# Reading a nanobody's interface on a bacterial phasin, one change at a time

The target is a phasin protein from the bacterium *Insolitispirillum peregrinum*; the chain used here may be only one domain of it. Phasins are best known for coating the granules in which bacteria store polyester. The binder is a nanobody, a single antibody domain that grips mainly through three loops, CDR1 to CDR3. Everything below, from the structures to the binding outcomes, was computed by a prediction model and not measured in a laboratory.

Target sequence: MSDIDLQDLSKAELIALIQRNIPFFRPTHLLEVRINTLERKATAAFDAYVCASKRSRDAAQPLQQAWAAFRSEGSPAALETATKKQLEWDTAHTEANKHYAQYTRLENAAHQLRTKLLTL

Starting nanobody: QVQLQESGGGLVQAGGSLRLSCAASGSTSGINFMGWYRQAPGKQRELVAHSIDEDLLNYADSVKGRFTISRDNAKNTVYLQMNSLKPEDTAVYYCNAIQRRSSGLYRPYWGQGTQVTVSS

Co-folded model of the target and the binder:
């Protein structure tokens, strides 16, 4: 088999490559690689959560001001502006929650593997 | 190593108030995130509120307007003021902190939890 690019190998071919090199691989090494991958993905999700949280915070004062204007004026134009600002805040808030949920899933998965690693 | 100590839980009648506190101690450098989660019997742990720095606040929809999170960064302490408590707020409340390690990865820490019981 030609080893031109590991991305082109099937799962079975990757397993065969690892098996040929078994004297240099240990079960703990494979778990450590998986844990590291999960931790890097969890970090990216948390950074995305912080970014979306900053957008939500930045939307909060304009939203508050738009609703105050509507309560004072009562005009259709003020209502339209407040509704638009509410959607902008809701969107950022929803994105933040999505990223945090992904962070939690990935972190829990990494934690479970670290617990398993301690038993080996 | 970070240790989290919670206090302020207890039994309260519906409509009442409680204030939870959580102090972080140990190697607290890099802790920018602190918050509160809760877990009712038979349910998954859910977000209640958290703070990134002093001004990035996030609340669960079910507690918005009733609960207020605040921080004292000099003491590495987070507070949760819980007003207008309802029986559905009954849960074990967990303090959470997330530390950015020198490796660039985030590490979560959890307290042991404090029971909040709201009687009707």
């Amino acid at each position: 088999m030609s080893d031109i690019d590991l991305q082109d190998l099937s799962k079975a071919e990757l397993i065969a490559l690892i098996q040929r090199n078994i004297p240099f691989f240990r079960p703990t090494h494979l778990l450590e690689v998986r844990i590291n991958t999960l931790e890097r993905k969890a970090t990216a999700a948390f950074d995305a959560y912080v970014c979306a949280s900053k957008r939500s915070r930045d939307a909060a004062q304009p939203l508050q001001q738009a609703w105050a204007a509507f309560r004072s004026e009562g005009s259709p134009a003020a209502l339209e502006t407040a509704t638009k600002k509410q959607l902008e805040w809701d969107t950022a808030h929803t994105e933040a929650n999505k990223h945090y949920a992904q962070y939690t899933r990935l972190e829990n998965a990494a934690h479970q593997l670290r617990t398993k690693l301690l038993t080996l | 190593q970070v240790q989290l100590q919670e206090s302020g839980g207890g039994l309260v009648q519906a409509g009442g108030s409680l204030r939870l506190s959580c102090a972080a101690s140990g190697s607290t450098s890099g802790i920018n995130f602190m918050g509160w989660y809760r877990q009712a019997p038979g349910k998954q742990r859910e977000l209640v509120a958290h703070s990134i720095d002093e001004d990035l606040l996030n609340y669960a929809d079910s507690v918005k307007g009733r609960f207020t999170i605040s921080r004292d960064n000099a003491k590495n302490t987070v507070y949760l003021q819980m007003n207008s408590l309802k029986p559905e707020d009954t849960a074990v409340y967990y303090c959470n902190a997330i530390q950015r390690r020198s490796s660039g990865l985030y590490r979560p820490y959890w307290g042991q939890g404090t029971q909040v019981t709201v009687s009707s």

Residues are numbered sequentially along each chain, not by an antibody scheme. The starting design lies across target helices. From CDR1, Phe33 packs against the target's Phe46 and Tyr100. In CDR2, His50 hydrogen-bonds to Tyr49, Ile52 rests against the same tyrosine, Asp55 forms a salt bridge with Arg57, and Leu56 covers Ser53, Lys54 and Arg57. In CDR3, Ile98 meets Phe46 and Tyr103, Arg100 pairs with Asp47, Leu105 lies on Glu39, Tyr106 reaches Thr43, Phe46 and Asp47, and Pro108 sits on Glu107. Arg107 lies near the target's Arg114, a like charge. Framework Tyr37 hydrogen-bonds to Tyr100.

Each mutant below is compared with the working design, the best one so far.

1. In CDR2, the binder's Leu56 lies over the target's Ser53, Lys54 and Arg57, while Tyr59 has no steady contact. Does predicted binding rise after L56R/Y59W? No, it is predicted to fall, and the working design stays as it was. The model gives no reliable placement for this mutant, so there are no new contacts to read. One likely factor is charge: Arg56 would put a positive group where the target already offers Lys54 and Arg57.

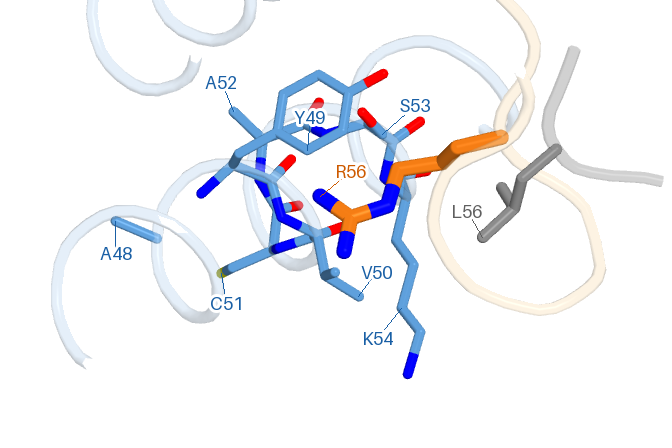
The L56R change, with the old side chain in gray, the new one in orange and target residues 48 to 54, including Tyr49, Ser53 and Lys54, in blue; the mutant is laid onto the earlier design's pose. Throughout, dashed lines are the polar contacts of just the one model drawn; some don't hold up in repeat predictions, and the text doesn't count them.

2. In CDR3, Leu105 rests on the target's Glu39, and Tyr106 packs against Thr43 and Phe46 while hydrogen-bonding to Asp47. Could L105Y/Y106P give the binder a tighter hold on the target? Yes, a much tighter hold is predicted, and both changes are carried forward. Tyr105 stays on Glu39. Pro106 keeps Thr43 and Phe46, adds Tyr103, and hydrogen-bonds to Tyr103 through its backbone. The compact, nonpolar proline probably suits this largely aromatic patch, though the pair was tested together and the gain can't be divided.

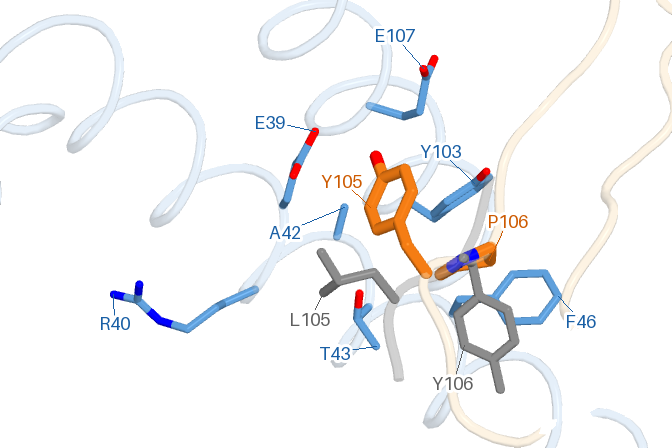
The Y106P and L105Y changes beside the target's Glu39, Thr43, Phe46, Tyr103 and Glu107.

3. Back in CDR2, Leu56 now packs against Ser53 and Arg57 of the target, and Asn58 hydrogen-bonds to His93. Does L56W/N58K hurt the binder's predicted binding? Yes, badly, and neither change is kept. Trp56 shifts to Ser56 and Arg57 of the target, giving up Ser53, while Lys58 trades His93 for a hydrogen bond to Asn97. Both residues still have partners, so the contacts alone do not explain so large a drop.

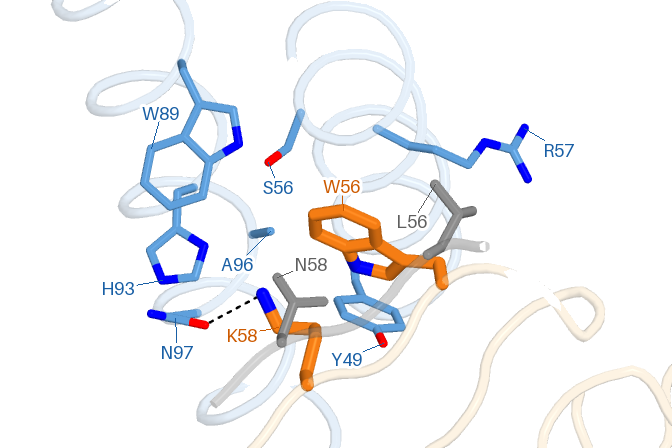
The L56W and N58K changes near the target's Ser56, Arg57, His93 and Asn97.

4. Phe33 in CDR1 now packs against the target's Tyr49, Glu54 in CDR2 has no steady contact, and Pro108 in CDR3 sits on Glu107. Will the target be bound less tightly after F33V/E54D/P108R? No, tighter binding is predicted, and all three changes join the working design. Val33 settles against Phe46, and Asp54 remains without a steady partner. Arg108 hydrogen-bonds to Tyr100 and Thr104 and packs against Tyr103 and Glu107. A long, positively charged side chain plausibly suits this polar stretch next to a glutamate, but the three changes were not separated.

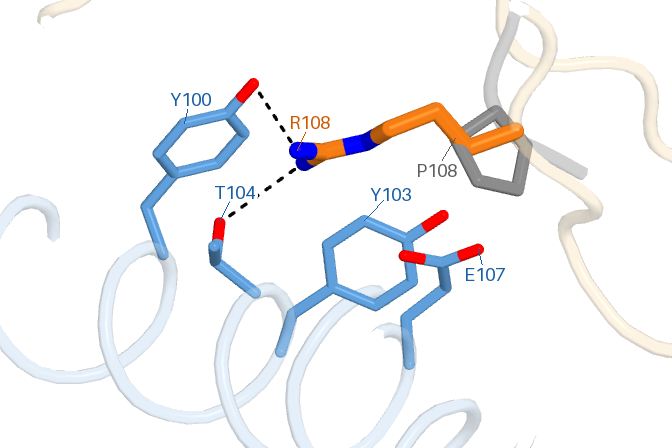
The P108R change among the target's Tyr100, Tyr103, Thr104 and Glu107.

5. Asn32 in CDR1 and Asn58 in CDR2 both sit at the margin, the first just grazing the target's Phe46 and the second Tyr49. With respect to the target, would you kindly let me know whether the N32E/N58Y mutant is predicted to improve on the working design? Yes, an improvement is predicted, and both changes are kept. Glu32 still only grazes Phe46, while Tyr58 lightly touches Tyr49, His93 and Asn97. Elsewhere, the backbone of Arg108 gains a hydrogen bond to Glu107. The larger aromatic ring at 58 may help by reaching more of the target, though the contacts are faint.

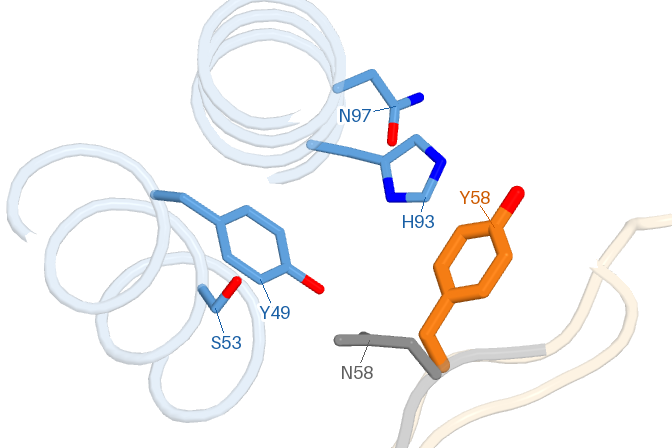
The N58Y change near the target's Tyr49, Ser53, His93 and Asn97.

6. His50 hydrogen-bonds to the target's Tyr49 and packs against Tyr49 and Tyr100. Leu56 covers Ser53, Lys54 and Arg57, and Arg108 bonds to Tyr100, Thr104 and Glu107. Does predicted binding rise after H50F/L56H/R108I? No, it is predicted to fall steeply, and the working design stands. The new arrangement is too uncertain to describe. Isoleucine cannot make the side-chain hydrogen bonds that Arg108 made, which probably contributes, but three contact residues changed at once.

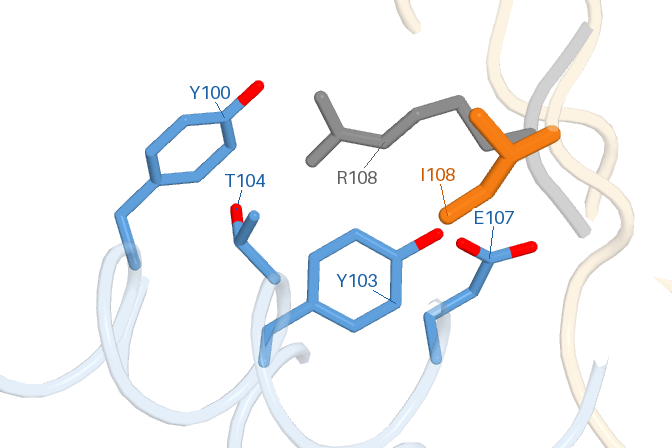
The R108I change near the target's Tyr100, Tyr103, Thr104 and Glu107, with the mutant laid onto the earlier design's pose.

7. In CDR3, Gly104 only brushes the target's Thr43, and Tyr105 packs against Glu39. Could G104D/Y105H give the binder a tighter hold on the target? No, a looser hold is predicted, and neither change is kept. His105 stays on Glu39, and Asp104 finds no steady partner. So little changes in the contacts that they do not account for the decline.

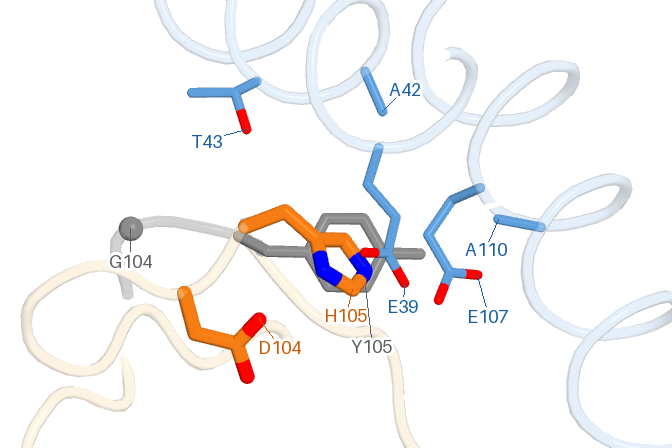
The Y105H and G104D changes near the target's Glu39, Thr43, Glu107 and Ala110.

8. Val33 packs against the target's Phe46, and Leu56 against Ser53, Lys54 and Arg57. Does V33W/L56T hurt the binder's predicted binding? Yes, it does, and the working design is unchanged. Trp33 packs against Phe46, Tyr49 and Tyr100 and hydrogen-bonds to Tyr49. Thr56 keeps Ser53 and Lys54 and hydrogen-bonds to Arg57. Around them, Glu32 gains packing on Phe46 and Ile52 on Val50, but His50 loses its packing on Tyr100, and the salt bridge to Arg57 passes from Asp55 to Asp53. Perhaps the bulky tryptophan disturbs its neighbours; the longer contact list does not bring a better prediction.

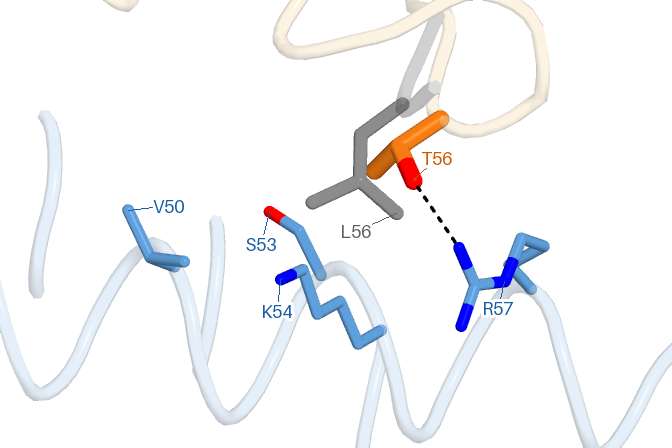
The L56T change near the target's Val50, Ser53, Lys54 and Arg57.

9. Leu56 lies over Ser53, Lys54 and Arg57 of the target, and Tyr105 over Glu39. Pro106 packs against Thr43, Phe46 and Tyr103, with a backbone hydrogen bond to Tyr103. Will the target be bound less tightly after L56F/Y105F/P106G? Yes, far less tightly by prediction, and nothing is carried forward. The model cannot settle where the loops go. Glycine has no side chain to replace proline's packing, a likely part of the loss, though the three changes are not separated.

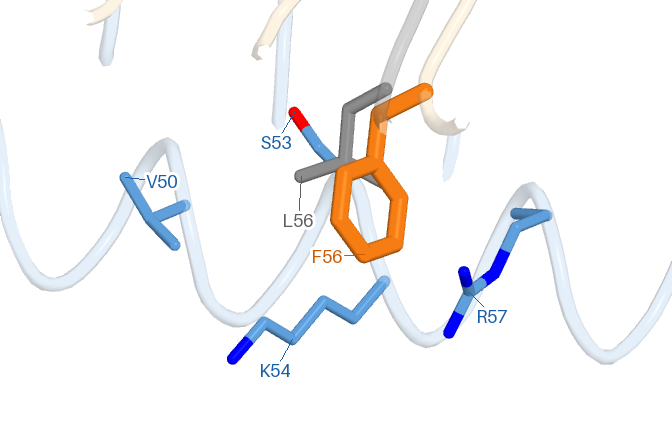
The L56F change near the target's Val50, Ser53, Lys54 and Arg57.

10. His50 both hydrogen-bonds to and packs against the target's Tyr49, and also packs on Tyr100. Tyr58 lightly touches Tyr49, His93 and Asn97. With respect to the target, would you kindly let me know whether the H50M/Y58Q mutant is predicted to improve on the working design? No, a step backward is predicted, and the working design stays. Met50 keeps the packing but not the hydrogen bond, while Gln58 forms one to Tyr49. Glu32, Tyr105 and Arg108 gain packing on Phe46, Glu107 and Tyr103 respectively, yet Leu47 leaves Tyr100 and Arg108 loses its hydrogen bond there. Methionine's inability to replace histidine's hydrogen bond may matter.

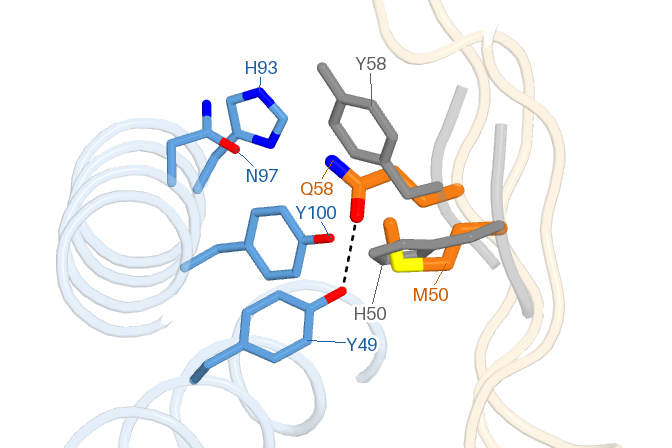
The H50M and Y58Q changes near the target's Tyr49, His93, Asn97 and Tyr100.

11. Arg100 packs against the target's Phe46 and forms a salt bridge with Asp47, while Tyr105 covers Glu39. Does predicted binding rise after R100W/Y105P? No, it is predicted to fall sharply, and both changes are dropped. The nanobody takes a different pose, with Trp100 against the target's Trp67 and Arg71 and Pro105 against Leu63 and Trp89. Tryptophan has no positive charge to pair with Asp47, which may help explain why the original placement is lost.

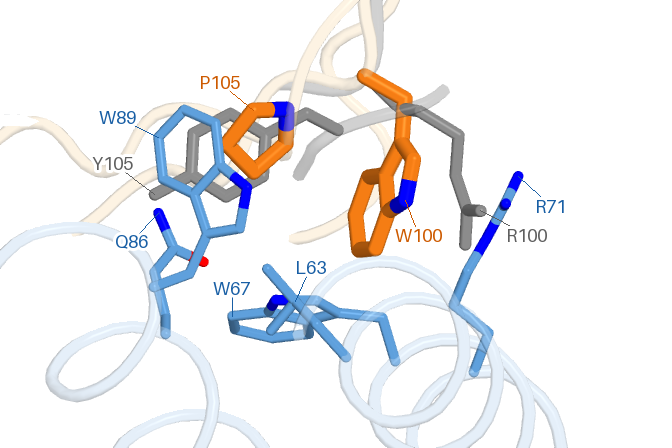
The Y105P and R100W changes near the target's Leu63, Trp67, Arg71 and Trp89, with the old binder laid onto the new pose.

12. Ile52 packs against the target's Tyr49, Arg100 holds Phe46 and Asp47, and Gly104 skims Thr43. Could I52M/R100H/G104K give the binder a tighter hold on the target? No, the hold is predicted to stay about the same, and the working design is kept. Met52 extends to Val50 and Ser53, His100 keeps Phe46 but loses the salt bridge, and Lys104 has no steady contact. Val33 gains Tyr49, Asp53 a salt bridge with Arg57, and Tyr58 packing on Asn97. Against that, Leu56 loses Lys54, and Arg108 loses its hydrogen bonds to Tyr100 and Glu107. Gains and losses may roughly cancel.

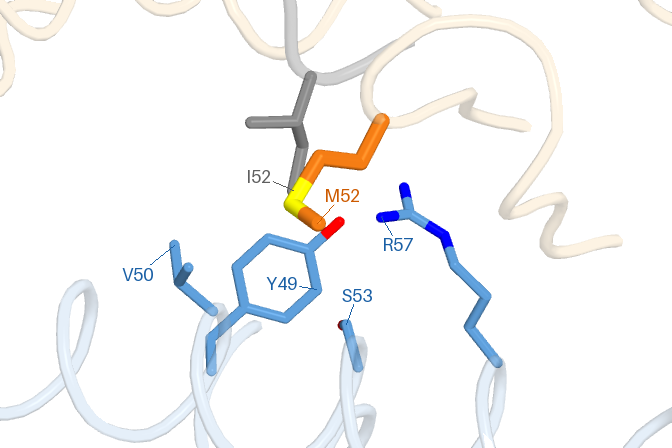
The I52M change near the target's Tyr49, Val50, Ser53 and Arg57.

13. Gly104 skims Thr43 of the target, Pro106 packs against Thr43, Phe46 and Tyr103, and Arg108 bonds to Tyr100, Thr104 and Glu107. Does G104R/P106V/R108V hurt the binder's predicted binding? Yes, severely, and none of it is kept. No trustworthy contacts emerge for the mutant. Valine at 108 is short and nonpolar, so it cannot supply arginine's side-chain hydrogen bonds; how much the other two changes add is unknown.

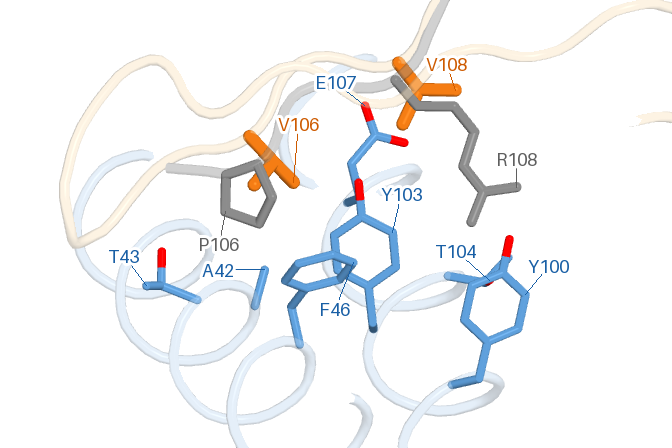
The P106V and R108V changes near the target's Phe46, Tyr100, Tyr103, Thr104 and Glu107, with the mutant laid onto the earlier design's pose.

14. Tyr58 lightly touches Tyr49, His93 and Asn97 of the target, Tyr105 packs on Glu39, and Arg108 engages Tyr100, Thr104 and Glu107. Will the target be bound less tightly after Y58F/Y105S/R108L? Yes, less tightly by prediction, and the working design holds. Phe58 packs against His93, and Ser105 stays on Glu39 while hydrogen-bonding to Glu107. Leu108 packs against Tyr103 and Thr104, with a backbone hydrogen bond to Tyr103. Glu32 gains Phe46, and Tyr37 and Asn96 gain contacts with Tyr100, which Leu47 loses. Leucine can pack here but cannot replace arginine's polar side-chain contacts, a plausible reason for the decline.

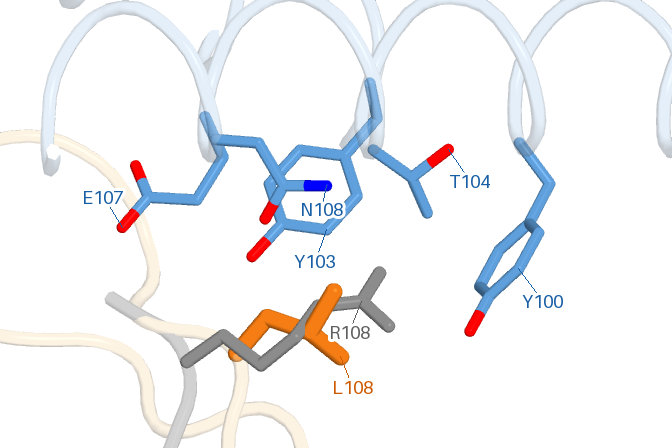
The R108L change near the target's Tyr100, Tyr103, Thr104, Glu107 and Asn108.

15. Val33 packs against the target's Phe46, Pro106 against Thr43, Phe46 and Tyr103, and Arg108 reaches Tyr100, Thr104 and Glu107. With respect to the target, would you kindly let me know whether the V33F/P106Y/R108M mutant is predicted to improve on the working design? No, a large step backward is predicted, and all three changes are set aside. The modelled placement is too unsure to give contacts. Two of the changes restore residues of the starting design, while uncharged Met108 lacks arginine's hydrogen-bonding ability, a probable contributor.

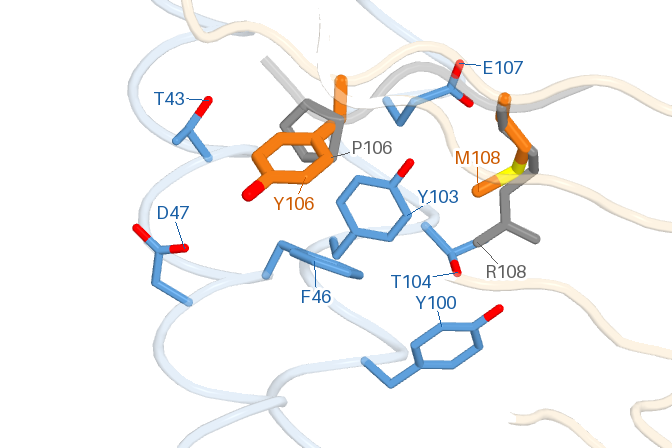
The P106Y and R108M changes near the target's Phe46, Tyr100, Tyr103, Thr104 and Glu107, with the mutant laid onto the earlier design's pose.

16. Ile98 packs against the target's Phe46 and Tyr103, and Tyr105 against Glu39. Does predicted binding rise after I98G/Y105R? No, it is predicted to fall, and neither change is kept. The pose changes: Gly98 has no steady contact, and Arg105 packs against the target's Arg40, a like charge. Losing isoleucine's nonpolar side chain and bringing two positive charges together both seem unfavourable.

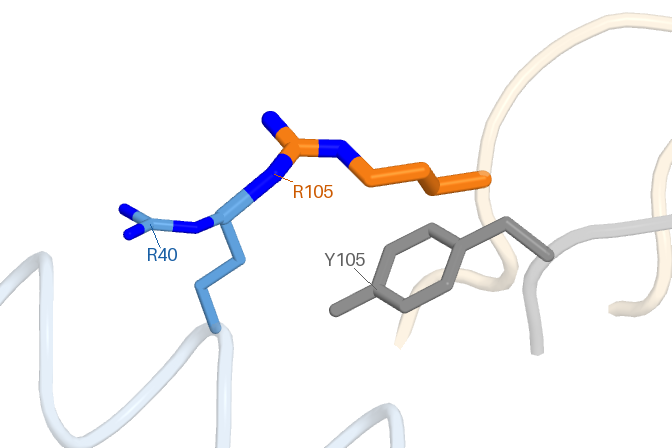
The Y105R change near the target's Arg40, with the old binder laid onto the new pose.

The best design overall is therefore the one reached with N32E/N58Y, which also carries L105Y/Y106P and F33V/E54D/P108R. It is predicted to bind far better than the starting nanobody, with moderate confidence in its interface.

Final nanobody: QVQLQESGGGLVQAGGSLRLSCAASGSTSGIEVMGWYRQAPGKQRELVAHSIDDDLLYYADSVKGRFTISRDNAKNTVYLQMNSLKPEDTAVYYCNAIQRRSSGYPRRYWGQGTQVTVSS

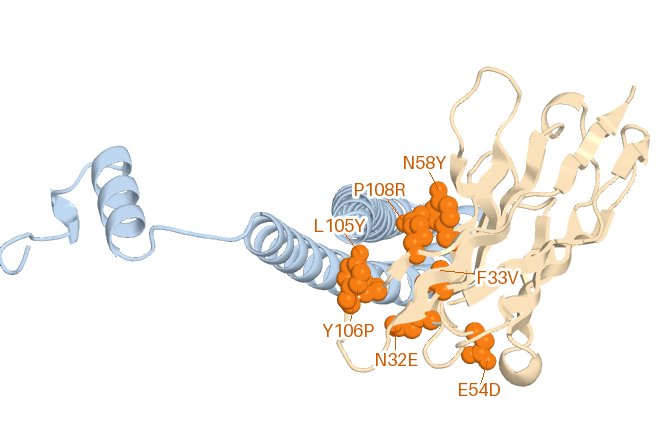
The whole final complex, with the target in pale blue, the binder in pale orange and the side chains that differ from the start as orange spheres.

What does this target want from a binder? The predictions favor a CDR3 that combines compact packing with well-placed positive charge. Pro106 fits against Thr43, Phe46 and Tyr103, and glycine, valine and tyrosine there all appear in mutants that fall badly. Arg108 serves Tyr100, Thr104 and Glu107; isoleucine, valine, methionine and leucine all accompany losses. Tyr105 on Glu39 is also best left alone, since none of its replacements comes with a gain. Ile98 supplies nonpolar packing that glycine cannot. Arg100 pairs with Asp47, but histidine appears in a mutant that holds level, so that charge may not be indispensable.

In CDR2, the predictions favor His50, which both packs and hydrogen-bonds at Tyr49, and a medium-sized nonpolar Leu56 over Ser53, Lys54 and Arg57. Arginine, tryptophan, histidine, threonine and phenylalanine at 56 all sit in weaker mutants. Ile52 seems more tolerant, as methionine there appears in the level mutant. In CDR1, small Val33 belongs to the best design, while larger aromatics at that position later accompany losses.

Avoid stripping polar groups from 108, adding positive charge near Lys54, Arg57 or Arg40, and counting contacts as proof of improvement. Every mutant combined changes, so these are leanings for each position, not isolated effects.